# Nanobody swaps against a PepSY-like domain

The target was the beta-lactamase-inhibitor-like PepSY-like domain-containing protein from Bacteroidota.

Target sequence: MAAILISGACTRANGQNRTKEAPEKVAIYLRSIEIKKEKHLLMFDSNGNFATDSLKTIIRAGGSVFWELDPSSGIKKIERIYPSRARKIFTEDAKKQVFGKGFKLKVPDNIPENTEEEYIIEYIDQDNLNVKIDPYIRIED

Starting nanobody, numbered sequentially along the chain: DVQLVESGGGLVQPGGSLRLSCAASESTEDYTFIAWYRQGPGEQRELVAVINRQSNAFYADSVKGRFTISRDNAKNMVYLLMSNLRPEDTAVYYCNRIGRGPWGQGTQVTVSS

Predicted complex (target, then binder):
């Protein structure tokens, strides 16, 4: 079964003007779930968007993106968060935070509006399986 | 910080209905997501339902079609309406913000004939 995507107010793909500005900080919360006996990543962001595996998260150029594990998330740890192909928004991999299990990416200041990048979250689930999921980040103002 | 307090649990027969309440000490409009979780005997806590600010909702497959999460911002309340309850829905139910511990006391739901 394909991932269930529910559109949020901040994630319209048609490029129409919005009444809200893109945030300077966004947190992405992760949870392992099972759909038809297959493991998937349920993702929620602090802008109110959620999706299975393919979340698109909106951030302002120069902003900060945080990845955090929900308590009882079914995820033992995040191994690495890095760009899928090119380094447009991810000029470097996201960095593990000093305390806790989270990761952070500082977005460069001069990324053009509407730049979109597929990236990889690599993590270890409760069954010690290494899993990779390819969501997206998009720059808006 | 806001406190979230669960209530509305009880004993109910299979096929019955129950509405849980999650009361916030401050405005729920400040929270992007509020969620219901449950923990059955000897089990890990699992996500049941989530609601965002725009009242869009996510449901675990095990409860989809039977449970409804809703919010009333004027009263700073989030609700879980549980219908067609089954014995396997027996658990302590907790509400919390996504990505936030600690947990409250929860409210016990027992589905038994």
């Amino acid at each position: 079964m394909a991932a269930i995507l529910i559109s949020g107010a901040c994630t319209r793909a048609n490029g129409q003007n919005r009444t809200k500005e893109a945030p300077e900080k966004v947190a992405i919360y992760l949870r392992s779930i099972e759909i038809k006996k297959e493991k998937h990543l349920l993702m929620f962001d602090s802008n109110g968007n959620f999706a299975t595996d393919s979340l698109k998260t909106i951030i302002r150029a120069g902003g900060s993106v945080f990845w955090e594990l929900d308590p009882s998330s079914g995820i033992k740890k995040i191994e690495r968060i890095y760009p899928s192909r090119a380094r447009k928004i991810f000029t470097e991999d996201a960095k593990k935070q000093v305390f806790g299990k989270g990761f952070k990416l500082k977005v460069p200041d001069n990324i053009p509006e509407n730049t979109e990048e597929e990236y990889i979250i690599e993590y270890i689930d409760q069954d010690n399986l290494n899993v990779k999921i390819d969501p997206y980040i998009r720059i808006e103002d | 910080d806001v406190q979230l307090v669960e209530s509305g649990g009880g004993l109910v027969q299979p096929g019955g209905s129950l509405r849980l309440s999650c009361a916030a000490s401050e405005s729920t409009e400040d929270y992007t997501f509020i969620a219901w979780y449950r923990q059955g005997p000897g089990e890990q806590r699992e996500l049941v339902a989530v609601i965002n600010r725009q009242s869009n909702a996510f449901y675990a497959d095990s409860v989809k079609g039977r449970f409804t999460i809703s919010r009333d911002n004027a009263k700073n309340m989030v609700y879980l309406l549980m219908s067609n309850l089954r014995p396997e829905d027996t658990a302590v139910y907790y509400c919390n913000r996504i990505g936030r511990g600690p947990w409250g006391q929860g409210t016990q739901v027992t589905v038994s004939s």

Every structure and binding outcome described here was computed rather than measured.

## 1. Positions 33 and 52

The mutant p.Phe33Tyr/p.Asn52His ranked lower than the starting design, which remained the template for further swaps. In the binder, Phe33 of CDR1 had rested against target Phe44, Gly48 and Phe50, while Asn52 of CDR2 hydrogen-bonded to the Gly48 backbone. An added hydroxyl or a bulky imidazole might have crowded this patch, but the mutant could not be placed reliably on the target.

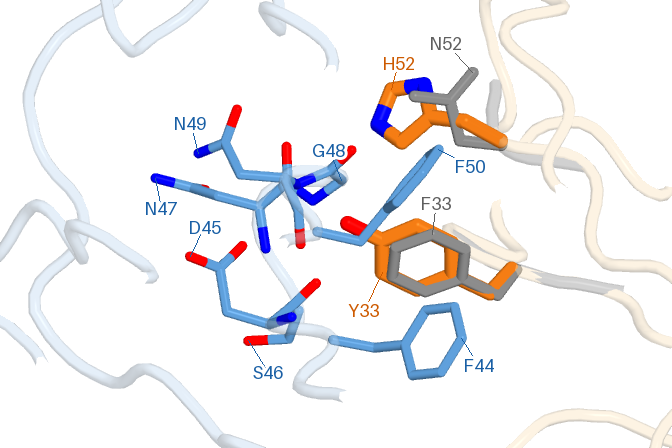
The p.Phe33Tyr/p.Asn52His mutant is laid onto the template's pose, with old side chains gray, new ones orange and target residues, including Phe44, Gly48 and Phe50, blue. Only one of the repeated predictions is pictured each time, with dashes for its possible hydrogen bonds; a bond that most other predictions lack is treated as absent in the text.

## 2. Positions 33 and 53

Predicted binding was weaker with p.Phe33Tyr/p.Arg53Tyr, so the template stayed. The CDR2 swap removed a positive charge near target Lys20, which should have eased repulsion, yet no dependable binding arrangement emerged. Binder Tyr33, shared with the previous mutant, was the natural suspect.

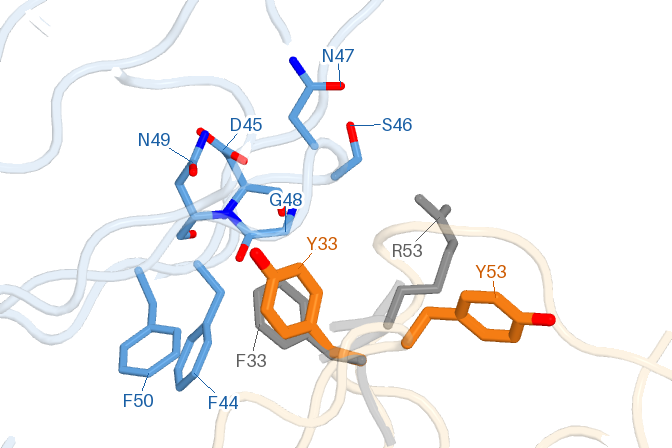
The p.Phe33Tyr/p.Arg53Tyr mutant is overlaid on the template's pose near target Phe44, Gly48 and Phe50.

## 3. Positions 29, 32 and 100

The swaps p.Glu29Ala/p.Thr32Ile/p.Arg100Tyr brought a large predicted gain, and this mutant became the template. In CDR1, Ile32 gave up threonine's hydrogen bond to the target Ser46 backbone but still leaned on that residue. Binder position 29 had no stable contact either way, and position 100 in CDR3 only grazed target Pro71.

The nanobody shifted, however, bringing its Phe33 against target Asn49 and letting its Asp61 hydrogen-bond to the backbone of target Lys36. This reseating may have explained the gain, though no single swap could be credited.

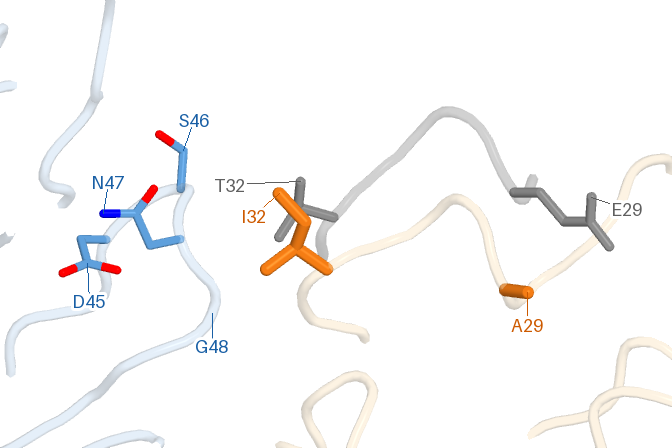
The swaps p.Thr32Ile/p.Glu29Ala are shown with target Asp45 through Gly48.

## 4. Positions 32 and 99

The pair p.Ile32Tyr/p.Gly99Arg was computed to be strongly unfavorable and was dropped. Binder Ile32 had touched target Ser46, and the backbone of Gly99 in CDR3 had hydrogen-bonded to target Asp70. Glycine fits tight spaces and unusual backbone angles, so arginine may have disturbed that bond, but there was no trustworthy complex to inspect.

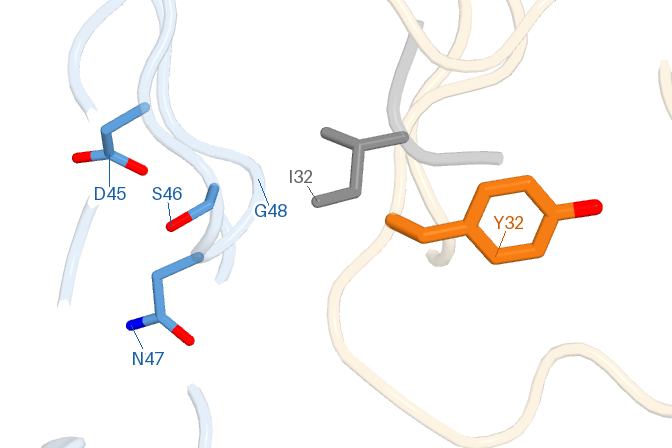
The swap p.Ile32Tyr appears beside target Ser46 and its neighbors.

## 5. Positions 58, 59 and 98

A large predicted loss followed p.Phe58Ser/p.Tyr59Ile/p.Ile98Val, leaving the template unchanged. Phe58 in CDR2 had covered target Ile33, Leu42 and Phe50, and Ile98 in CDR3 had met target Tyr29 and Phe44. Binder Tyr59 had no consistent partner. Shrinking the side chains over these hydrophobic strands plausibly cost packing, although the mutant's placement was uncertain.

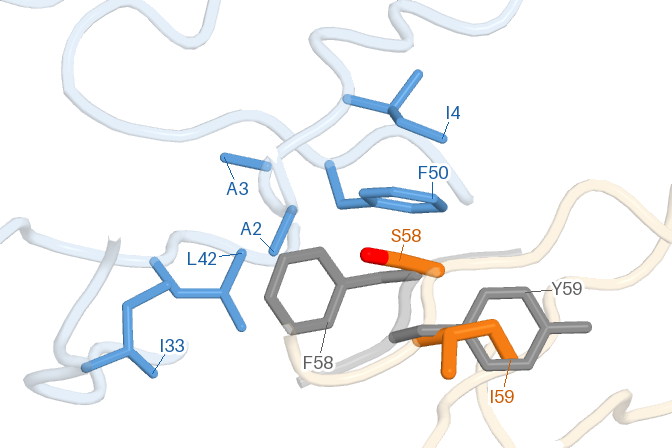
The swaps p.Phe58Ser/p.Tyr59Ile are superimposed on the template's pose near target Ile33, Leu42 and Phe50.

## 6. Positions 57 and 100

The mutant p.Ala57Gln/p.Tyr100Gly ranked far lower and was set aside. Gln57 in CDR2 skimmed target Phe50, as alanine had, and also Ser7, while binder Gly100 lost the faint contact with target Pro71. The nanobody moved, and its Tyr37 and Gly99 lost their hydrogen bonds to target Asp70. An extra glycine may have loosened CDR3, or the longer Gln57 may have displaced the binder.

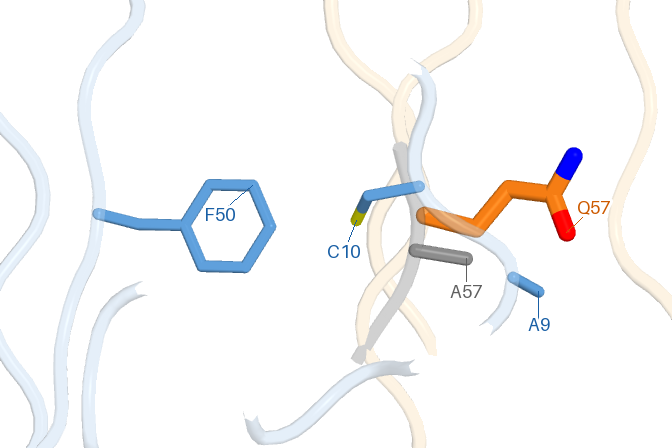
The swap p.Ala57Gln is drawn with target Ala9, Cys10 and Phe50.

## 7. Positions 53 and 101

Together, p.Arg53Asn/p.Gly101Tyr were predicted to boost binding, and both entered the template. Binder Arg53 had by now no stable partner, whereas Asn53 hydrogen-bonded to target Asn17. In CDR3, Gly101 had merely brushed target Pro71, but Tyr101 lay against it and hydrogen-bonded to the backbone of target Leu69.

Binder Ile98 also gained contact with target Asp70, and binder Trp103 with Pro71. Aromatic rings pack well against proline, so tyrosine probably suited this loop, although Asn53 may have shared the credit.

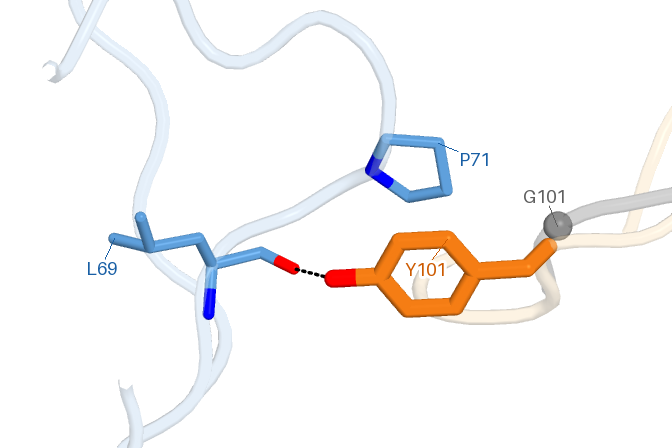
The swap p.Gly101Tyr is shown beside target Leu69 and Pro71.

## 8. Positions 33 and 57

Predicted binding was much weaker for p.Phe33Asn/p.Ala57Thr, and neither swap was kept. Binder Asn33 hydrogen-bonded to the target Asp45 backbone and still touched Gly48, but lost Phe44, Asn49 and Phe50. Binder Thr57 remained marginal, and Ile98 slipped off target Asp70.

New contacts formed from binder Asn52 to target Phe50 and from binder Lys64 to the target Cys10 backbone. These apparently could not replace an aromatic ring nestled between the target's phenylalanines.

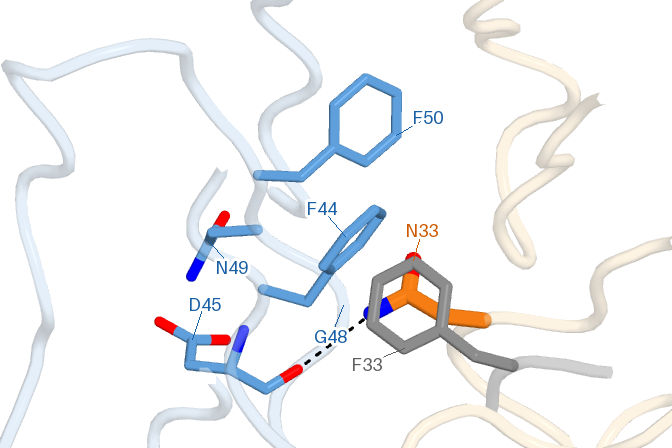
The swap p.Phe33Asn is seen among target Phe44, Asp45, Gly48 and Phe50.

## 9. Positions 33, 56 and 99

The combination p.Phe33Arg/p.Asn56Arg/p.Gly99Gln was predicted to diminish binding sharply, so the template stood. Binder Phe33 and CDR2's Asn56 had both touched target Phe50, and binder Gly99 had bonded to target Asp70. Burying charged arginines against an aromatic patch could have been costly, but without a credible pose the cause remained open.

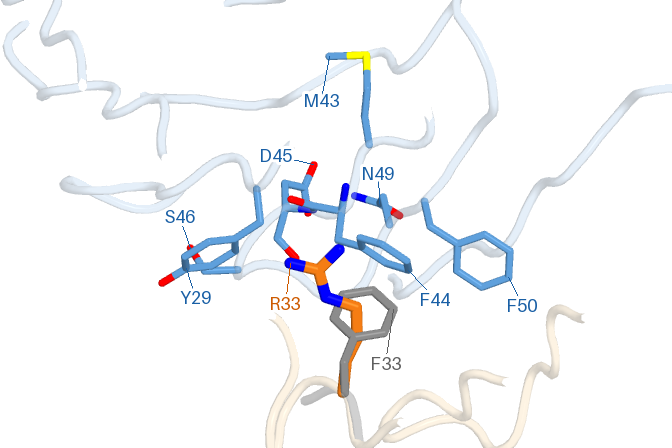
The swap p.Phe33Arg is laid onto the template's pose near target Tyr29, Phe44 and Phe50.

## 10. Positions 32, 33 and 98

With p.Ile32Arg/p.Phe33Tyr/p.Ile98Ala, the design ranked far lower and was discarded. Binder Ile32 had contacted target Ser46, while binder Phe33 and Ile98 shared target Phe44. Alanine was probably too short to reproduce isoleucine's packing, and Tyr33 again accompanied a loss. The modelled complex was too uncertain to confirm either suspicion.

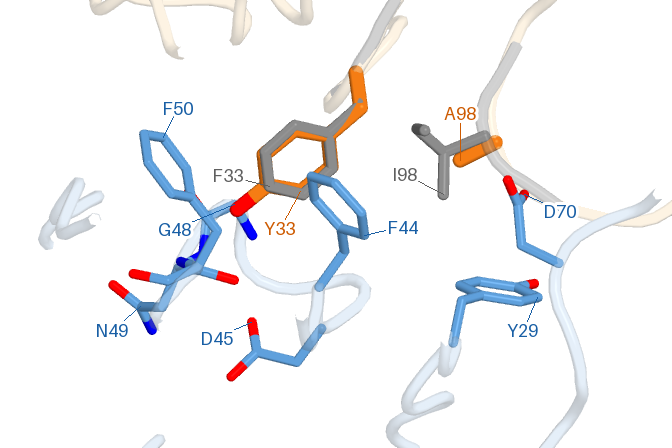
The swaps p.Phe33Tyr/p.Ile98Ala are overlaid on the template's pose with target Tyr29, Phe44, Phe50 and Asp70.

## 11. Positions 31 and 55

The pair p.Tyr31Ile/p.Ser55Gly was computed to be favorable and was carried into the template. Neither position 31 in CDR1 nor position 55 in CDR2 held a lasting contact with the target, before or after. The contacts therefore did not explain the gain, and an effect on loop shape was only a possibility.

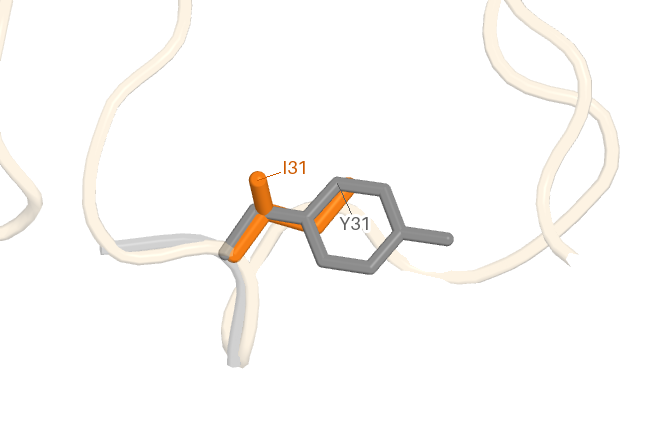
The swap p.Tyr31Ile is shown with no target residue near enough to draw.

## 12. Positions 58 and 101

The swaps p.Phe58Ile/p.Tyr101Leu produced a large predicted loss and were not retained. Binder Ile58 kept target Phe50 and reached Cys10, but left Ile33 and Leu42. Binder Leu101 still met target Pro71, without the hydrogen bond to Leu69.

In the framework, Tyr37 lost target Arg31, and Asp61 lost target Ile35 and Lys36. Hydrophobicity alone seemed insufficient, suggesting that the shape or reach of at least one aromatic side chain mattered.

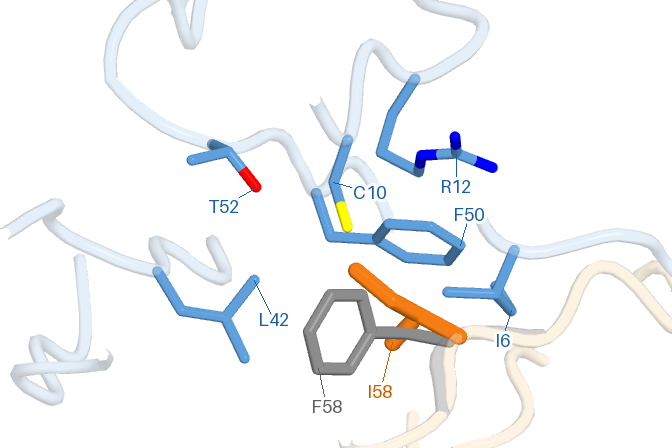
The swap p.Phe58Ile appears near target Cys10, Leu42 and Phe50, with the old binder laid onto the new pose.

## 13. Positions 33 and 57

The mutant p.Phe33Gln/p.Ala57Ile ranked far lower than the template, which was retained. Binder Gln33 kept target Phe44 and Gly48 and hydrogen-bonded to the Asp45 backbone, but lost Asn49 and Phe50. Binder Ile57 hardly reached Phe50.

Although framework Leu47 gained contact with target Phe44, binder Tyr37 left target Arg31, and the CDR3 hydrogen bonds to target Asp70 and Leu69 disappeared. Once more, an amide looked like a poor substitute for the ring.

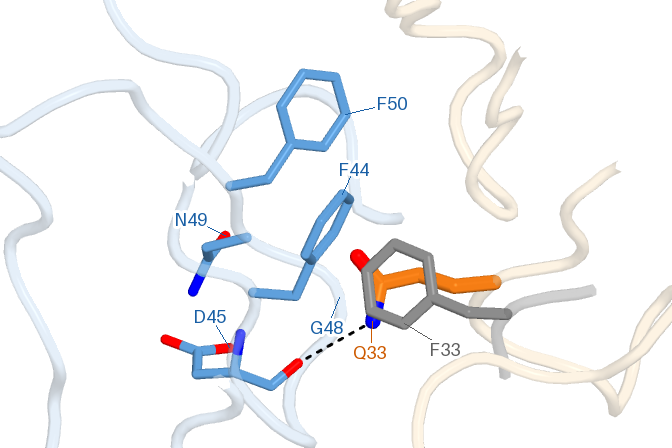
The swap p.Phe33Gln is drawn among target Phe44, Asp45, Gly48 and Phe50.

## 14. Positions 99, 100 and 101

Changing CDR3 with p.Gly99Tyr/p.Tyr100Arg/p.Tyr101Trp made predicted binding much weaker, and the template stayed. Binder Tyr99 spread across target Tyr29, Glu68, Leu69 and Asp70 but lacked glycine's backbone hydrogen bond. Binder Trp101 kept target Pro71 without bonding to Leu69, and binder Arg100 only grazed Tyr29.

The binder's Phe33, Tyr37 and Trp103 also lost packing against target Asn49, Arg31 and Pro71, respectively. Added bulk seemed to have cost the loop its precise fit.

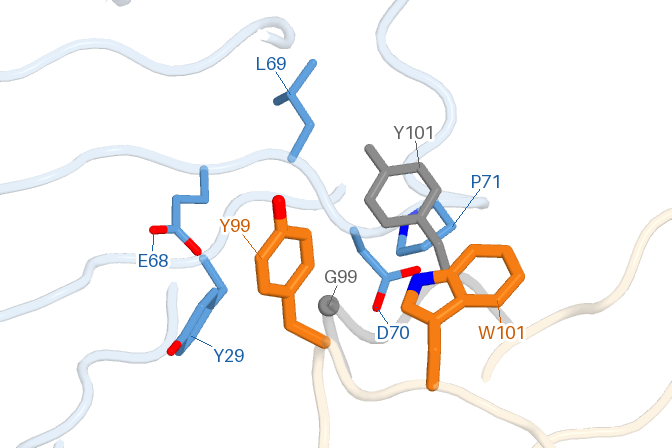
The swaps p.Gly99Tyr/p.Tyr101Trp are shown with target Tyr29 and Glu68 through Pro71.

## 15. Positions 58, 99 and 100

The set p.Phe58Leu/p.Gly99Tyr/p.Tyr100Leu was computed to be highly unfavorable and was dropped. Binder Leu58 held target Leu42 and Phe50 but traded Ile33 for Ile6. Binder Tyr99 leaned on target Tyr29 instead of bonding to Asp70, and binder Leu100 found no regular partner.

As the nanobody shifted, its Asn52 gained target Phe50, but its Phe33 lost target Asn49 and its Tyr37 lost target Arg31 and Asp70. The swaps thus appeared to unsettle the interface well beyond their own sites.

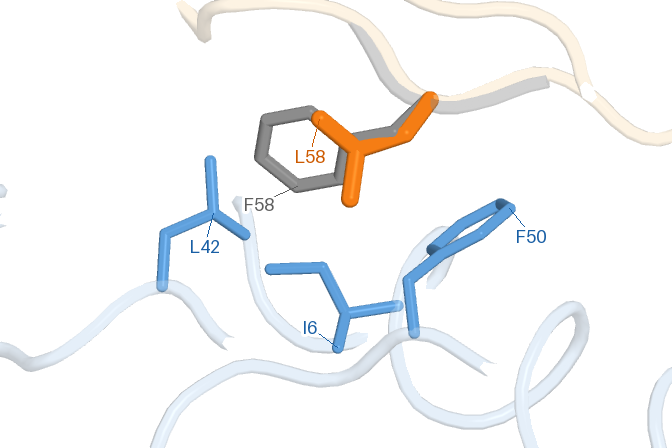
The swap p.Phe58Leu is seen near target Ile6, Leu42 and Phe50, with the old binder superimposed on the new pose.

## 16. Positions 56 and 98

A large predicted loss came with p.Asn56Tyr/p.Ile98Thr, so neither swap was adopted. Binder Tyr56 touched target Phe50, as asparagine had. Binder Thr98 retained target Phe44 but lost Tyr29 and Asp70. The smaller, more polar threonine was the likelier cause, though it was not tested alone.

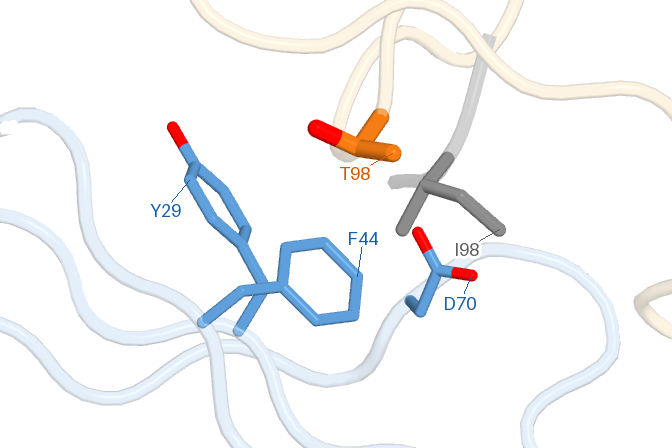
The swap p.Ile98Thr is shown beside target Tyr29, Phe44 and Asp70.

## The final design and what the predictions favored

Mutant 11 was the best design and ranked far higher than the start. It carried p.Glu29Ala/p.Tyr31Ile/p.Thr32Ile/p.Arg53Asn/p.Ser55Gly/p.Arg100Tyr/p.Gly101Tyr, and its interface was predicted with confidence.

Final sequence: DVQLVESGGGLVQPGGSLRLSCAASESTADIIFIAWYRQGPGEQRELVAVINNQGNAFYADSVKGRFTISRDNAKNMVYLLMSNLRPEDTAVYYCNRIGYYPWGQGTQVTVSS

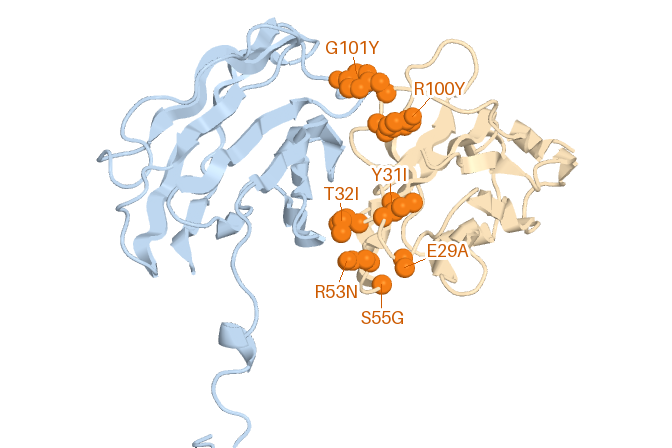
The final complex shows the target in pale blue and the binder in pale orange, with side chains that differ from the start as orange spheres.

The predictions favored a binder that covered the target's strands with well-fitted hydrophobic side chains. Binder Phe33 lay against target Phe44 and Phe50, binder Phe58 against target Ile33, Leu42 and Phe50, and binder Ile98 against target Tyr29 and Phe44. CDR2's Val50, Asn52 and Asn56 supported this patch.

Along target Leu69 to Pro71, they favored glycine at binder position 99, with its backbone hydrogen bond, and tyrosine at 101, which combined packing with a hydrogen bond. The framework also took part: Tyr37 bonded to target Asp70 and joined Leu47 on target Arg31, Asp61 engaged target Ile35 and Lys36, and Trp103 met target Pro71.

They disfavored mutants with more polar residues at binder position 33, even tyrosine, nonaromatic residues at 58, smaller ones at 98, or larger ones at 57 or 99. Replacing Tyr100 also always accompanied a loss. Because every mutant combined swaps, these preferences remained inferences. The predicted gains all came from preserving the central contacts while changing residues around them.